The target was a DUF86 domain-containing protein from Thermofilum.

Target sequence: MTSPGEPRINKEYVLSVVAEARDSISFVKKVSQKPFDSLSDAEKYAIRYHLIIIAEALASIALHLCRNMLSQRPETPSHAVRLLADNNIIPGEVAEDILRFLRMRNLLVHRYWTVDDRKIYENIKSDFNSIENFLEVVLEIVRGEI

Starting antibody Fv, numbered sequentially along each chain: VH: QVQLQHSGGGLEQPGGSLRISCAASGFTFSGLGYSWVRQAPGKGLQWVSTIWPAIGLIHYADSVRGRFTVSRDTSKNMVYLQMNSLRVEDTALYYCVKAYGRLEFWGQGTLVTVSS VL: DIQMTQSPATLSVSPGETVTLSCRASQSVYSYLAWYRHKAGQAPMILVSGASTLASGAPARFSGSGYGTEFTLTITSLQSEDFAVYYCLQQLSTRRTFGQGTKVEVK

Computed backbone of the complex, before any changes:
Amino acid sequence: MTSPGEPRINKEYVLSVVAEARDSISFVKKVSQKPFDSLSDAEKYAIRYHLIIIAEALASIALHLCRNMLSQRPETPSHAVRLLADNNIIPGEVAEDILRFLRMRNLLVHRYWTVDDRKIYENIKSDFNSIENFLEVVLEIVRGEI
Amino acid sequence: QVQLQHSGGGLEQPGGSLRISCAASGFTFSGLGYSWVRQAPGKGLQWVSTIWPAIGLIHYADSVRGRFTVSRDTSKNMVYLQMNSLRVEDTALYYCVKAYGRLEFWGQGTLVTVSS
Amino acid sequence: DIQMTQSPATLSVSPGETVTLSCRASQSVYSYLAWYRHKAGQAPMILVSGASTLASGAPARFSGSGYGTEFTLTITSLQSEDFAVYYCLQQLSTRRTFGQGTKVEVK
């Protein structure tokens, strides 16, 4: 019998956070189909907003999985993501892309001296592939818990 | 309680085919990652394949790409390595490997011998 | 592919000694590095994952350190079962690669 005494994943919580992240990814994908120089200021701020939502969703999921699958309590979202990779829950390459994305979120919060919207925009496609892979692994975990 | 049991293996000629398998008990082969690793006589460990089915990620070592194929049967909780166009250098002890957290499960290995 | 180079190739030591094994990656693998002990006739045993995290069931005398391209495994108070071949494995890339191994043998 496998570990029935381990804390269990809160499926409803995880699924709702995944859905929120995917809605924001879809929004950003749609807006980012045009060249950066064609974006209005409103569109740039909308992208920033949704990138923050995505990063917060990733952080929340990573912390939740460490606590409830690995019985570990990392102090930071970045440590949580590394633990998931160290435990072979996600590929190391996916983890490093997520970590870069989480660092970008910190820059967005301190927008007035560190934000380079063009550089952020140029990295979106690569970042989203790894984010989608992470979310698919998370959904597999939720489906397989049964 | 947690075990990986290998089956298949044996002697085959160059150009032939063989399928080896790995059955899990005490855990489920899910859409999460697993690997095949081999060791030829007198050589070190060699990675063969890493697979994350949930995200469609399947990679093979260059020495086996195009000849080896991984698959799984979720109803039997088994994973397979189909080996086609076998070469003498494919002679090795083959392991399936599943990691979960700081736990890592290895079978005892299945010997595949390719000789004329 | 990421090349993993282990040194020394062979280490002759006595029981009770402390030994340090080295592993170098051809490019940064961050902390995605595992260490294995492989005794003849047995499946490999993971000792360390994430460069420095002791694997479940691994003896406490093993410790790992490193980040980026340079990694070490330390075995304190070497026991009879530790005379074996040791491998490092990078786990950054899904195209995983082992080092060539370090044989630890009794002098």

Every structure and outcome here was predicted by computation, and none was measured in an experiment.

Think of the first variant, heavy-chain L32->F + light-chain T94->K, as a large downgrade to predicted binding. The leucine had grazed target I89 and V137, and the threonine had rested on target P91. The variant could not be placed reliably, so contacts offered no explanation.

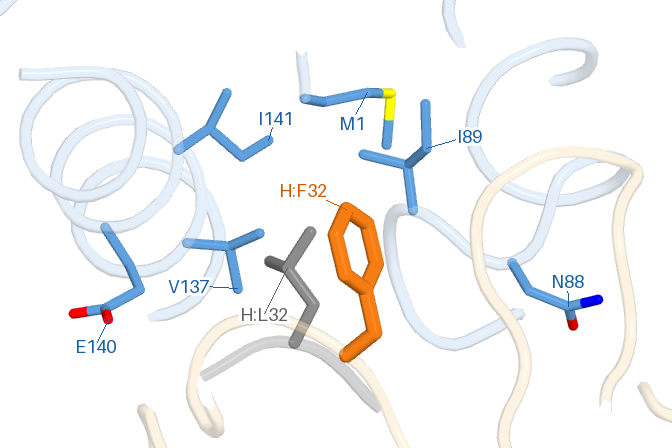
Heavy-chain L32->F near target I89, V137 and E140, with the old side chain gray, the new one orange and target residues blue. Only one of the repeated predictions is pictured each time, with dashes for its possible hydrogen bonds; the description keeps to bonds found in a majority of the models.

For heavy-chain W52->Y + A54->R, binding was expected to be much weaker than the working design's. The tryptophan had covered target I90 and P91, while the alanine lay against target E140. Again no dependable structure emerged; either the smaller ring or the bulky arginine could have spoiled the fit.

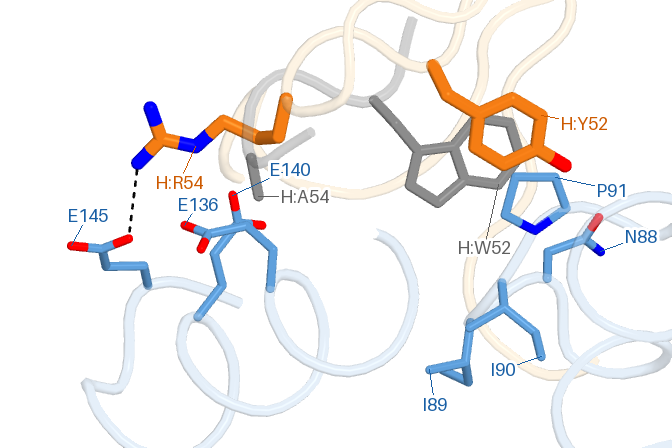
Heavy-chain W52->Y + A54->R near target I90, P91 and E140.

The predicted outcome of light-chain Y30->R + L92->S was no real change in binding. Arginine replaced tyrosine's packing on target E96 with a salt bridge, while serine lost leucine's contacts with target G92 and E93, including a backbone hydrogen bond. The binder shifted, and gains and losses may have cancelled. The starting sequence remained the working design.

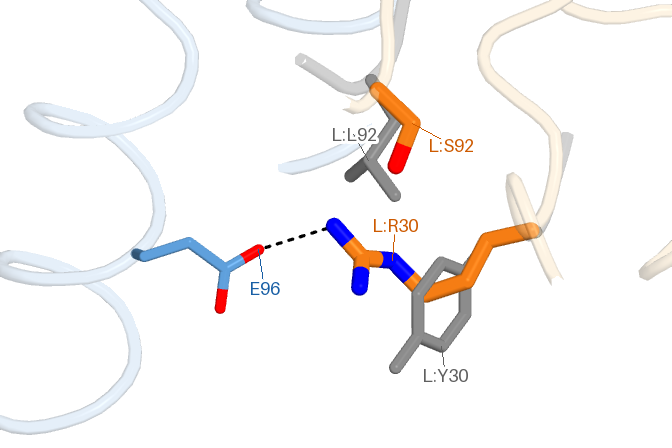
Light-chain Y30->R + L92->S near target E96, with the old binder laid onto the new pose.

Looking at heavy-chain A99->G + G101->S, the computed binding verdict was unfavorable. Removing alanine's methyl group loosened contact with target N88, although position 101, formerly just brushing target N87, gained a backbone hydrogen bond to target N88. Elsewhere, light-chain T94 lost its packing on target P91 as heavy-chain Y100 reached it. The new contacts apparently did not compensate.

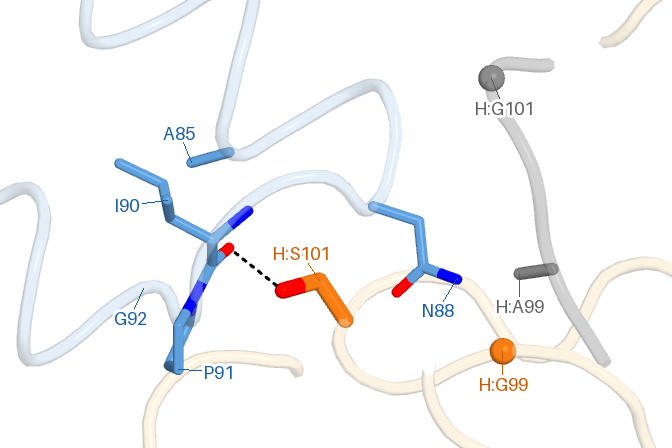
Heavy-chain A99->G + G101->S near target N88 and P91, with the old binder laid onto the new pose.

For heavy-chain L32->M + light-chain Y30->R, the call was weakened predicted binding. Methionine settled against target I89, which leucine had only grazed, and arginine added a salt bridge to the packing on target E96. However, light-chain L92 lost its packing and backbone hydrogen bond with target E93, which may have mattered more.

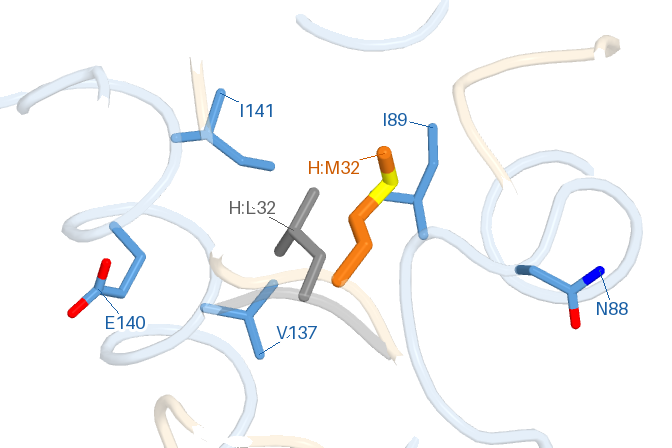
Heavy-chain L32->M near target I89, V137 and I141.

The light-chain S93->T variant underperformed the working design in modelled binding. Threonine, one methyl group larger, pressed against target E93 where serine had hardly reached, and heavy-chain A54 picked up target V137. These added contacts did not explain the loss.

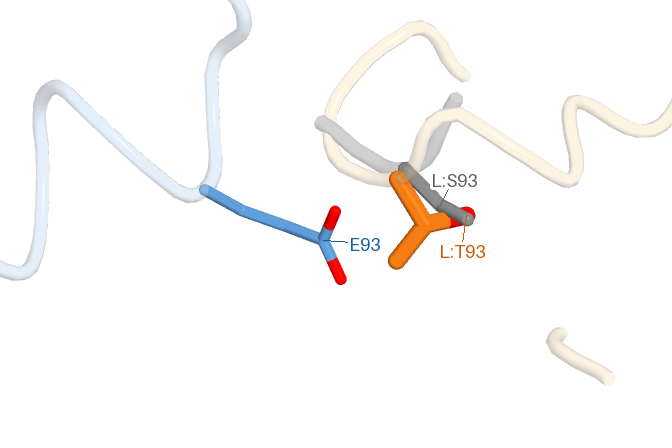
Light-chain S93->T beside target E93.

Think of heavy-chain L57->Y as a downgrade to predicted binding. Leucine had made no lasting contact, whereas tyrosine lay on target P91 and hydrogen-bonded to target N133. Meanwhile light-chain L92 stopped packing against target E93, so accommodating the ring may have cost some fit elsewhere.

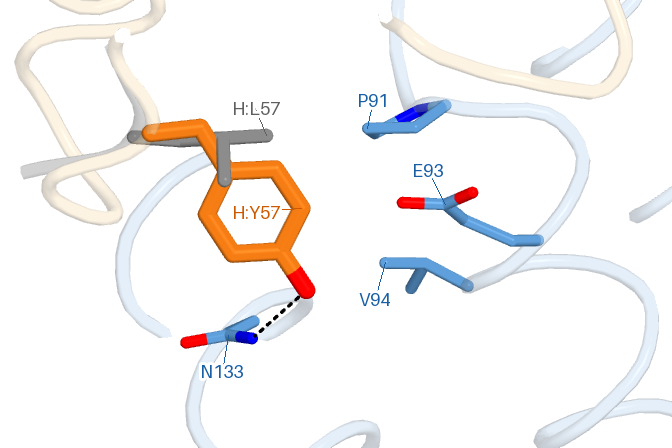
Heavy-chain L57->Y near target P91, E93 and N133.

For heavy-chain G31->N, binding was expected to be stronger than the working design's. Asparagine, like glycine, only skimmed target E140, but heavy-chain F29 gained a hydrophobic contact with target I141. Replacing a flexible glycine may have steadied the loop. This variant became the working design.

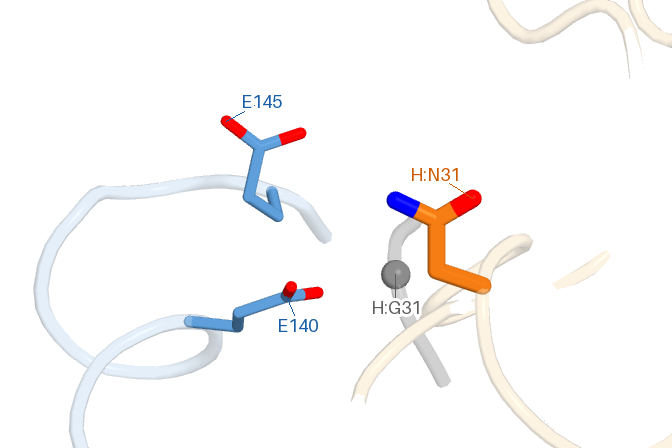
Heavy-chain G31->N near target E140 and E145.

The predicted outcome of light-chain T94->S was a loss of binding. Serine kept the backbone hydrogen bond to target E93 and added another hydrogen bond there, but gave up the packing on target P91. The binder moved, and heavy-chain G101 lost a backbone hydrogen bond to target N88. Threonine's methyl group seemed worth more than the extra polar contact.

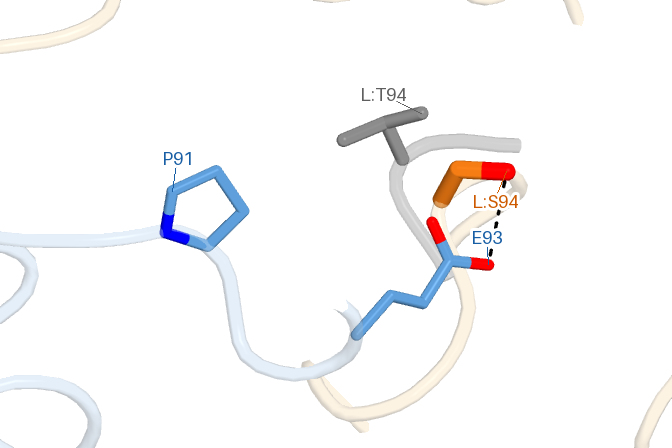
Light-chain T94->S near target P91 and E93.

Looking at light-chain Q91->K + L92->F, the computed binding verdict was favorable. Phenylalanine preserved leucine's contacts with target G92 and E93, backbone hydrogen bond included, and extended to target E96. Lysine, like glutamine, made only glancing contact. The binder shifted, with heavy-chain W52 gaining target N88 and heavy-chain F29 leaving target I141. The broader ring was a plausible contributor, though never tested alone, and both substitutions were carried forward.

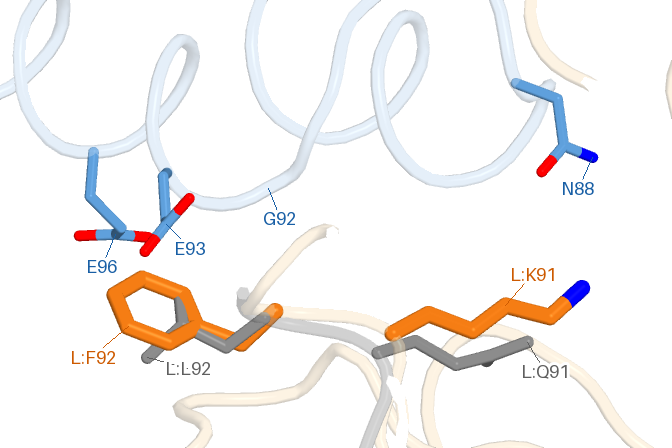
Light-chain Q91->K + L92->F near target N88, G92, E93 and E96.

For heavy-chain G33->Q, the call was weakened predicted binding. Glycine had no persistent contact, and glutamine reached target N88. That gain left the result unexplained, although the loop may have needed glycine's small size or backbone freedom.

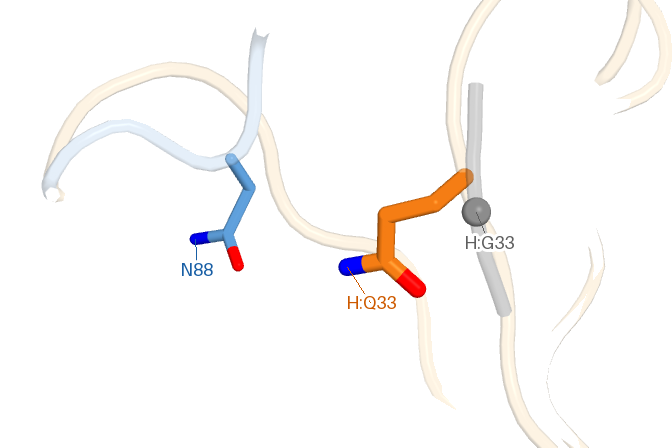
Heavy-chain G33->Q beside target N88.

Heavy-chain L32->Q + light-chain S49->W fell far short of the working design in modelled binding. By then the leucine sat against target I89 and I146, while the framework serine lightly touched target D86. No trustworthy arrangement emerged, so a polar amide among hydrophobic neighbors and an oversized tryptophan both remained suspects.

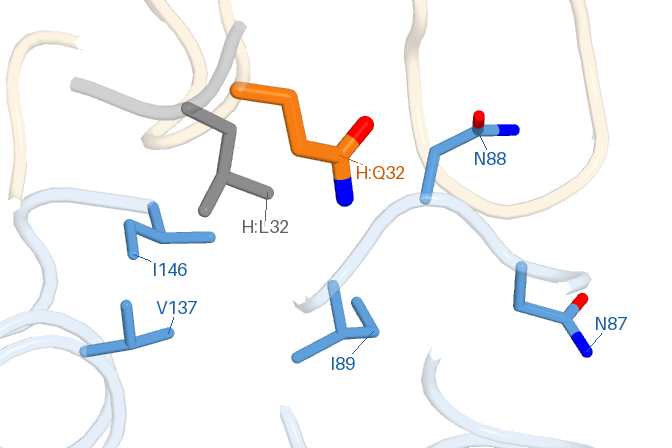
Heavy-chain L32->Q near target I89 and I146, with the variant laid onto the earlier design's pose.

Think of light-chain Y30->R + G50->R as a large downgrade to predicted binding. Position 30 kept its packing on target E96 and added a salt bridge. Position 50, which had scarcely met target D86, now formed a salt bridge with it and also leaned on target R82. The contacts gave no clear explanation, but burying charges is costly, especially beside a like charge.

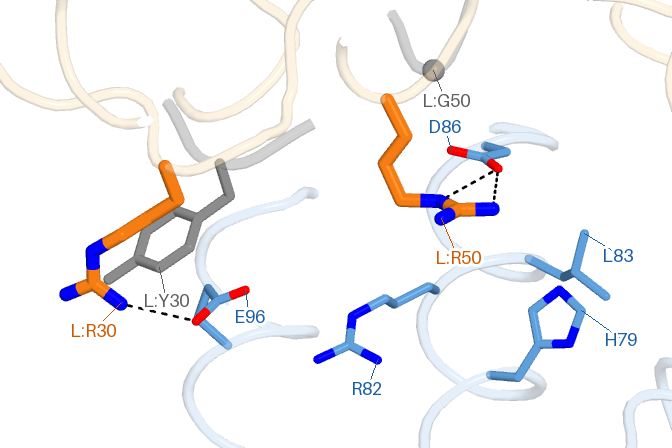
Light-chain Y30->R + G50->R near target R82, D86 and E96.

For light-chain Y32->S, binding was expected to be much weaker than the working design's. Tyrosine had spanned target A85, G92, A95 and E96, hydrogen-bonding to the last. Serine offered only a hydrogen bond to target D86, the binder shifted, and heavy-chain L32 came off target I89. This patch of mostly small residues apparently needed a large side chain to cover it.

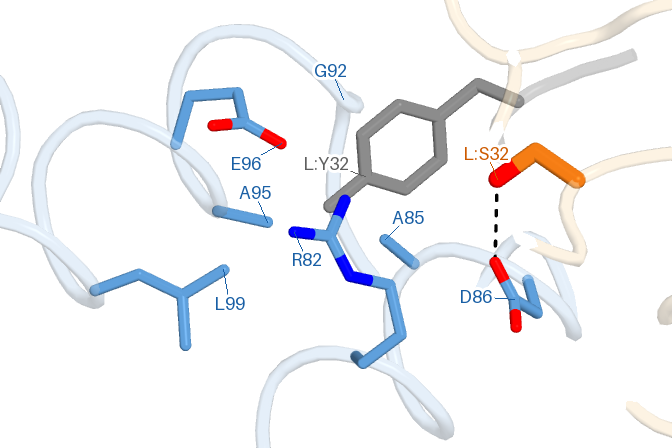
Light-chain Y32->S near target A85, D86, G92, A95 and E96.

The predicted outcome of heavy-chain G26->V + light-chain G50->K was a large loss of binding. Position 26 held no stable contact before or after. Lysine turned a faint touch on target D86 into packing and a salt bridge, but the binder moved and light-chain Y32 lost target A85. A long, positive side chain may have fitted poorly here, though an indirect effect of the valine could not be excluded.

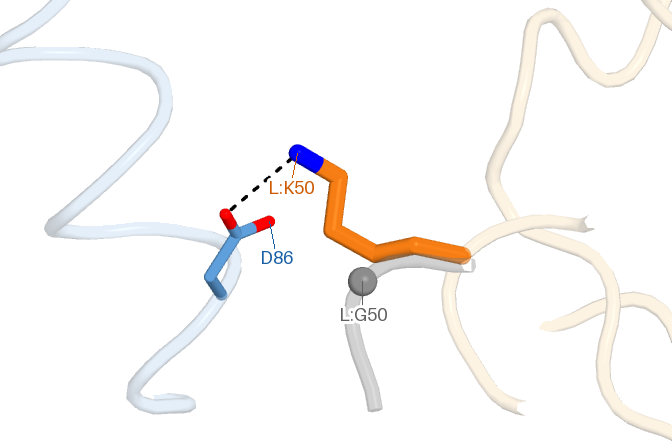
Light-chain G50->K beside target D86.

The light-chain Y32->F + K91->I variant outperformed the working design in modelled binding. Phenylalanine gave up the hydrogen bond to target E96, yet kept all of tyrosine's packing and added target L99. Isoleucine only grazed the target, as lysine had. Heavy-chain L32 and I55 also gained target L70 and V137, respectively. A better hydrophobic fit seemed likely, though neither substitution could be credited alone. Both entered the working design.

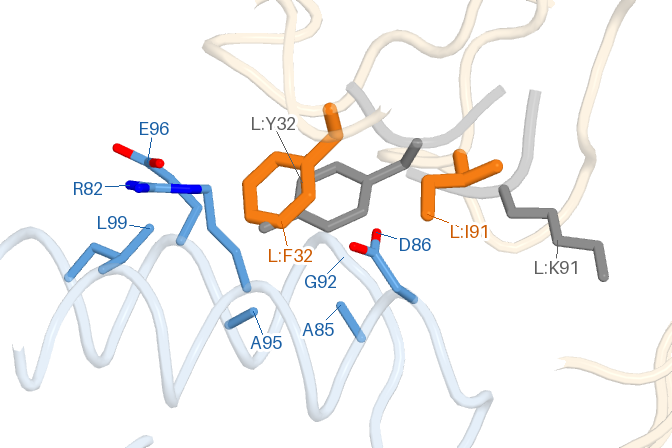
Light-chain Y32->F + K91->I near target A85, G92, A95, E96 and L99.

Looking at heavy-chain A54->P + light-chain F92->Y, the computed binding verdict was neutral. Proline retained alanine's contact with target I141 and added target V137. Tyrosine reproduced phenylalanine's contacts with target G92, E93 and E96, and its hydroxyl added no hydrogen bond to the target. The working design stayed unchanged.

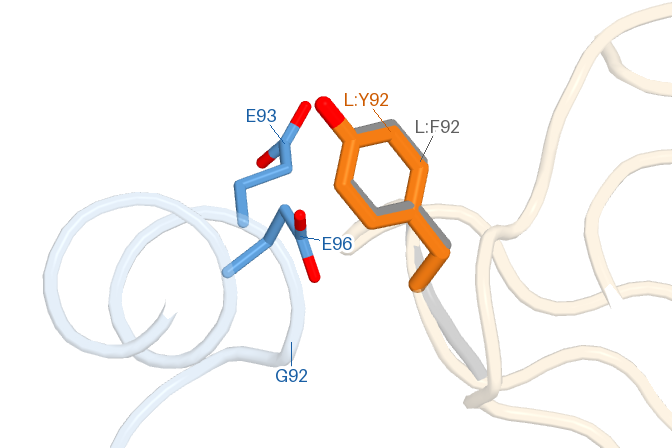
Light-chain F92->Y near target G92, E93 and E96.

The best design overall therefore carried heavy-chain G31->N and light-chain Y32->F + Q91->I + L92->F, and its predicted binding was far better than the starting antibody's.

Final sequence: VH: QVQLQHSGGGLEQPGGSLRISCAASGFTFSNLGYSWVRQAPGKGLQWVSTIWPAIGLIHYADSVRGRFTVSRDTSKNMVYLQMNSLRVEDTALYYCVKAYGRLEFWGQGTLVTVSS VL: DIQMTQSPATLSVSPGETVTLSCRASQSVYSFLAWYRHKAGQAPMILVSGASTLASGAPARFSGSGYGTEFTLTITSLQSEDFAVYYCLQIFSTRRTFGQGTKVEVK

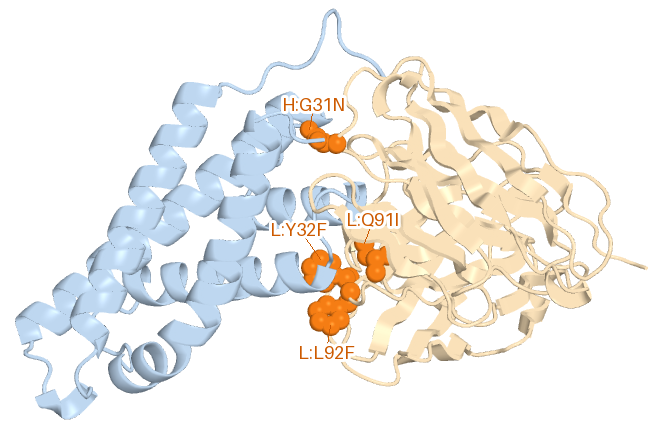
The whole final complex, with the target pale blue, the binder pale orange and side chains that differ from the start as orange spheres.

So what did this target want? The predictions favored aromatic rings over its helical surface: light-chain F32 across target A85, G92, A95, E96 and L99, and light-chain F92 along target G92, E93 and E96, with a backbone hydrogen bond to that E93. On the neighboring target loop, they favored keeping the broad heavy-chain W52 against N88, I90 and P91, and the methyl-bearing light-chain T94 against the same proline.

In the confidently modelled final interface, nonpolar heavy-chain L32, A54 and I55 met hydrophobic target L70, I89, V137 and I141. Asparagine was preferred to glycine at heavy-chain 31, where it ended up against target M69, I141 and I146. Hydrogen bonds completed the site, joining the heavy-chain Y100 and G101 region to target S71 and N87, light-chain S49 to target D86, and light-chain R96 to target N88.

The predictions argued against shrinking light-chain 32 or 94 to serine, and against the larger side chains tried at heavy-chain 33 and 57 and light-chain 93. From paired substitutions only, they also discouraged replacing heavy-chain L32 or putting a long, positive residue at light-chain 50. No variant that added a salt bridge came out ahead, so the predictions favored preserving and extending close packing over pairing up the target's acidic residues.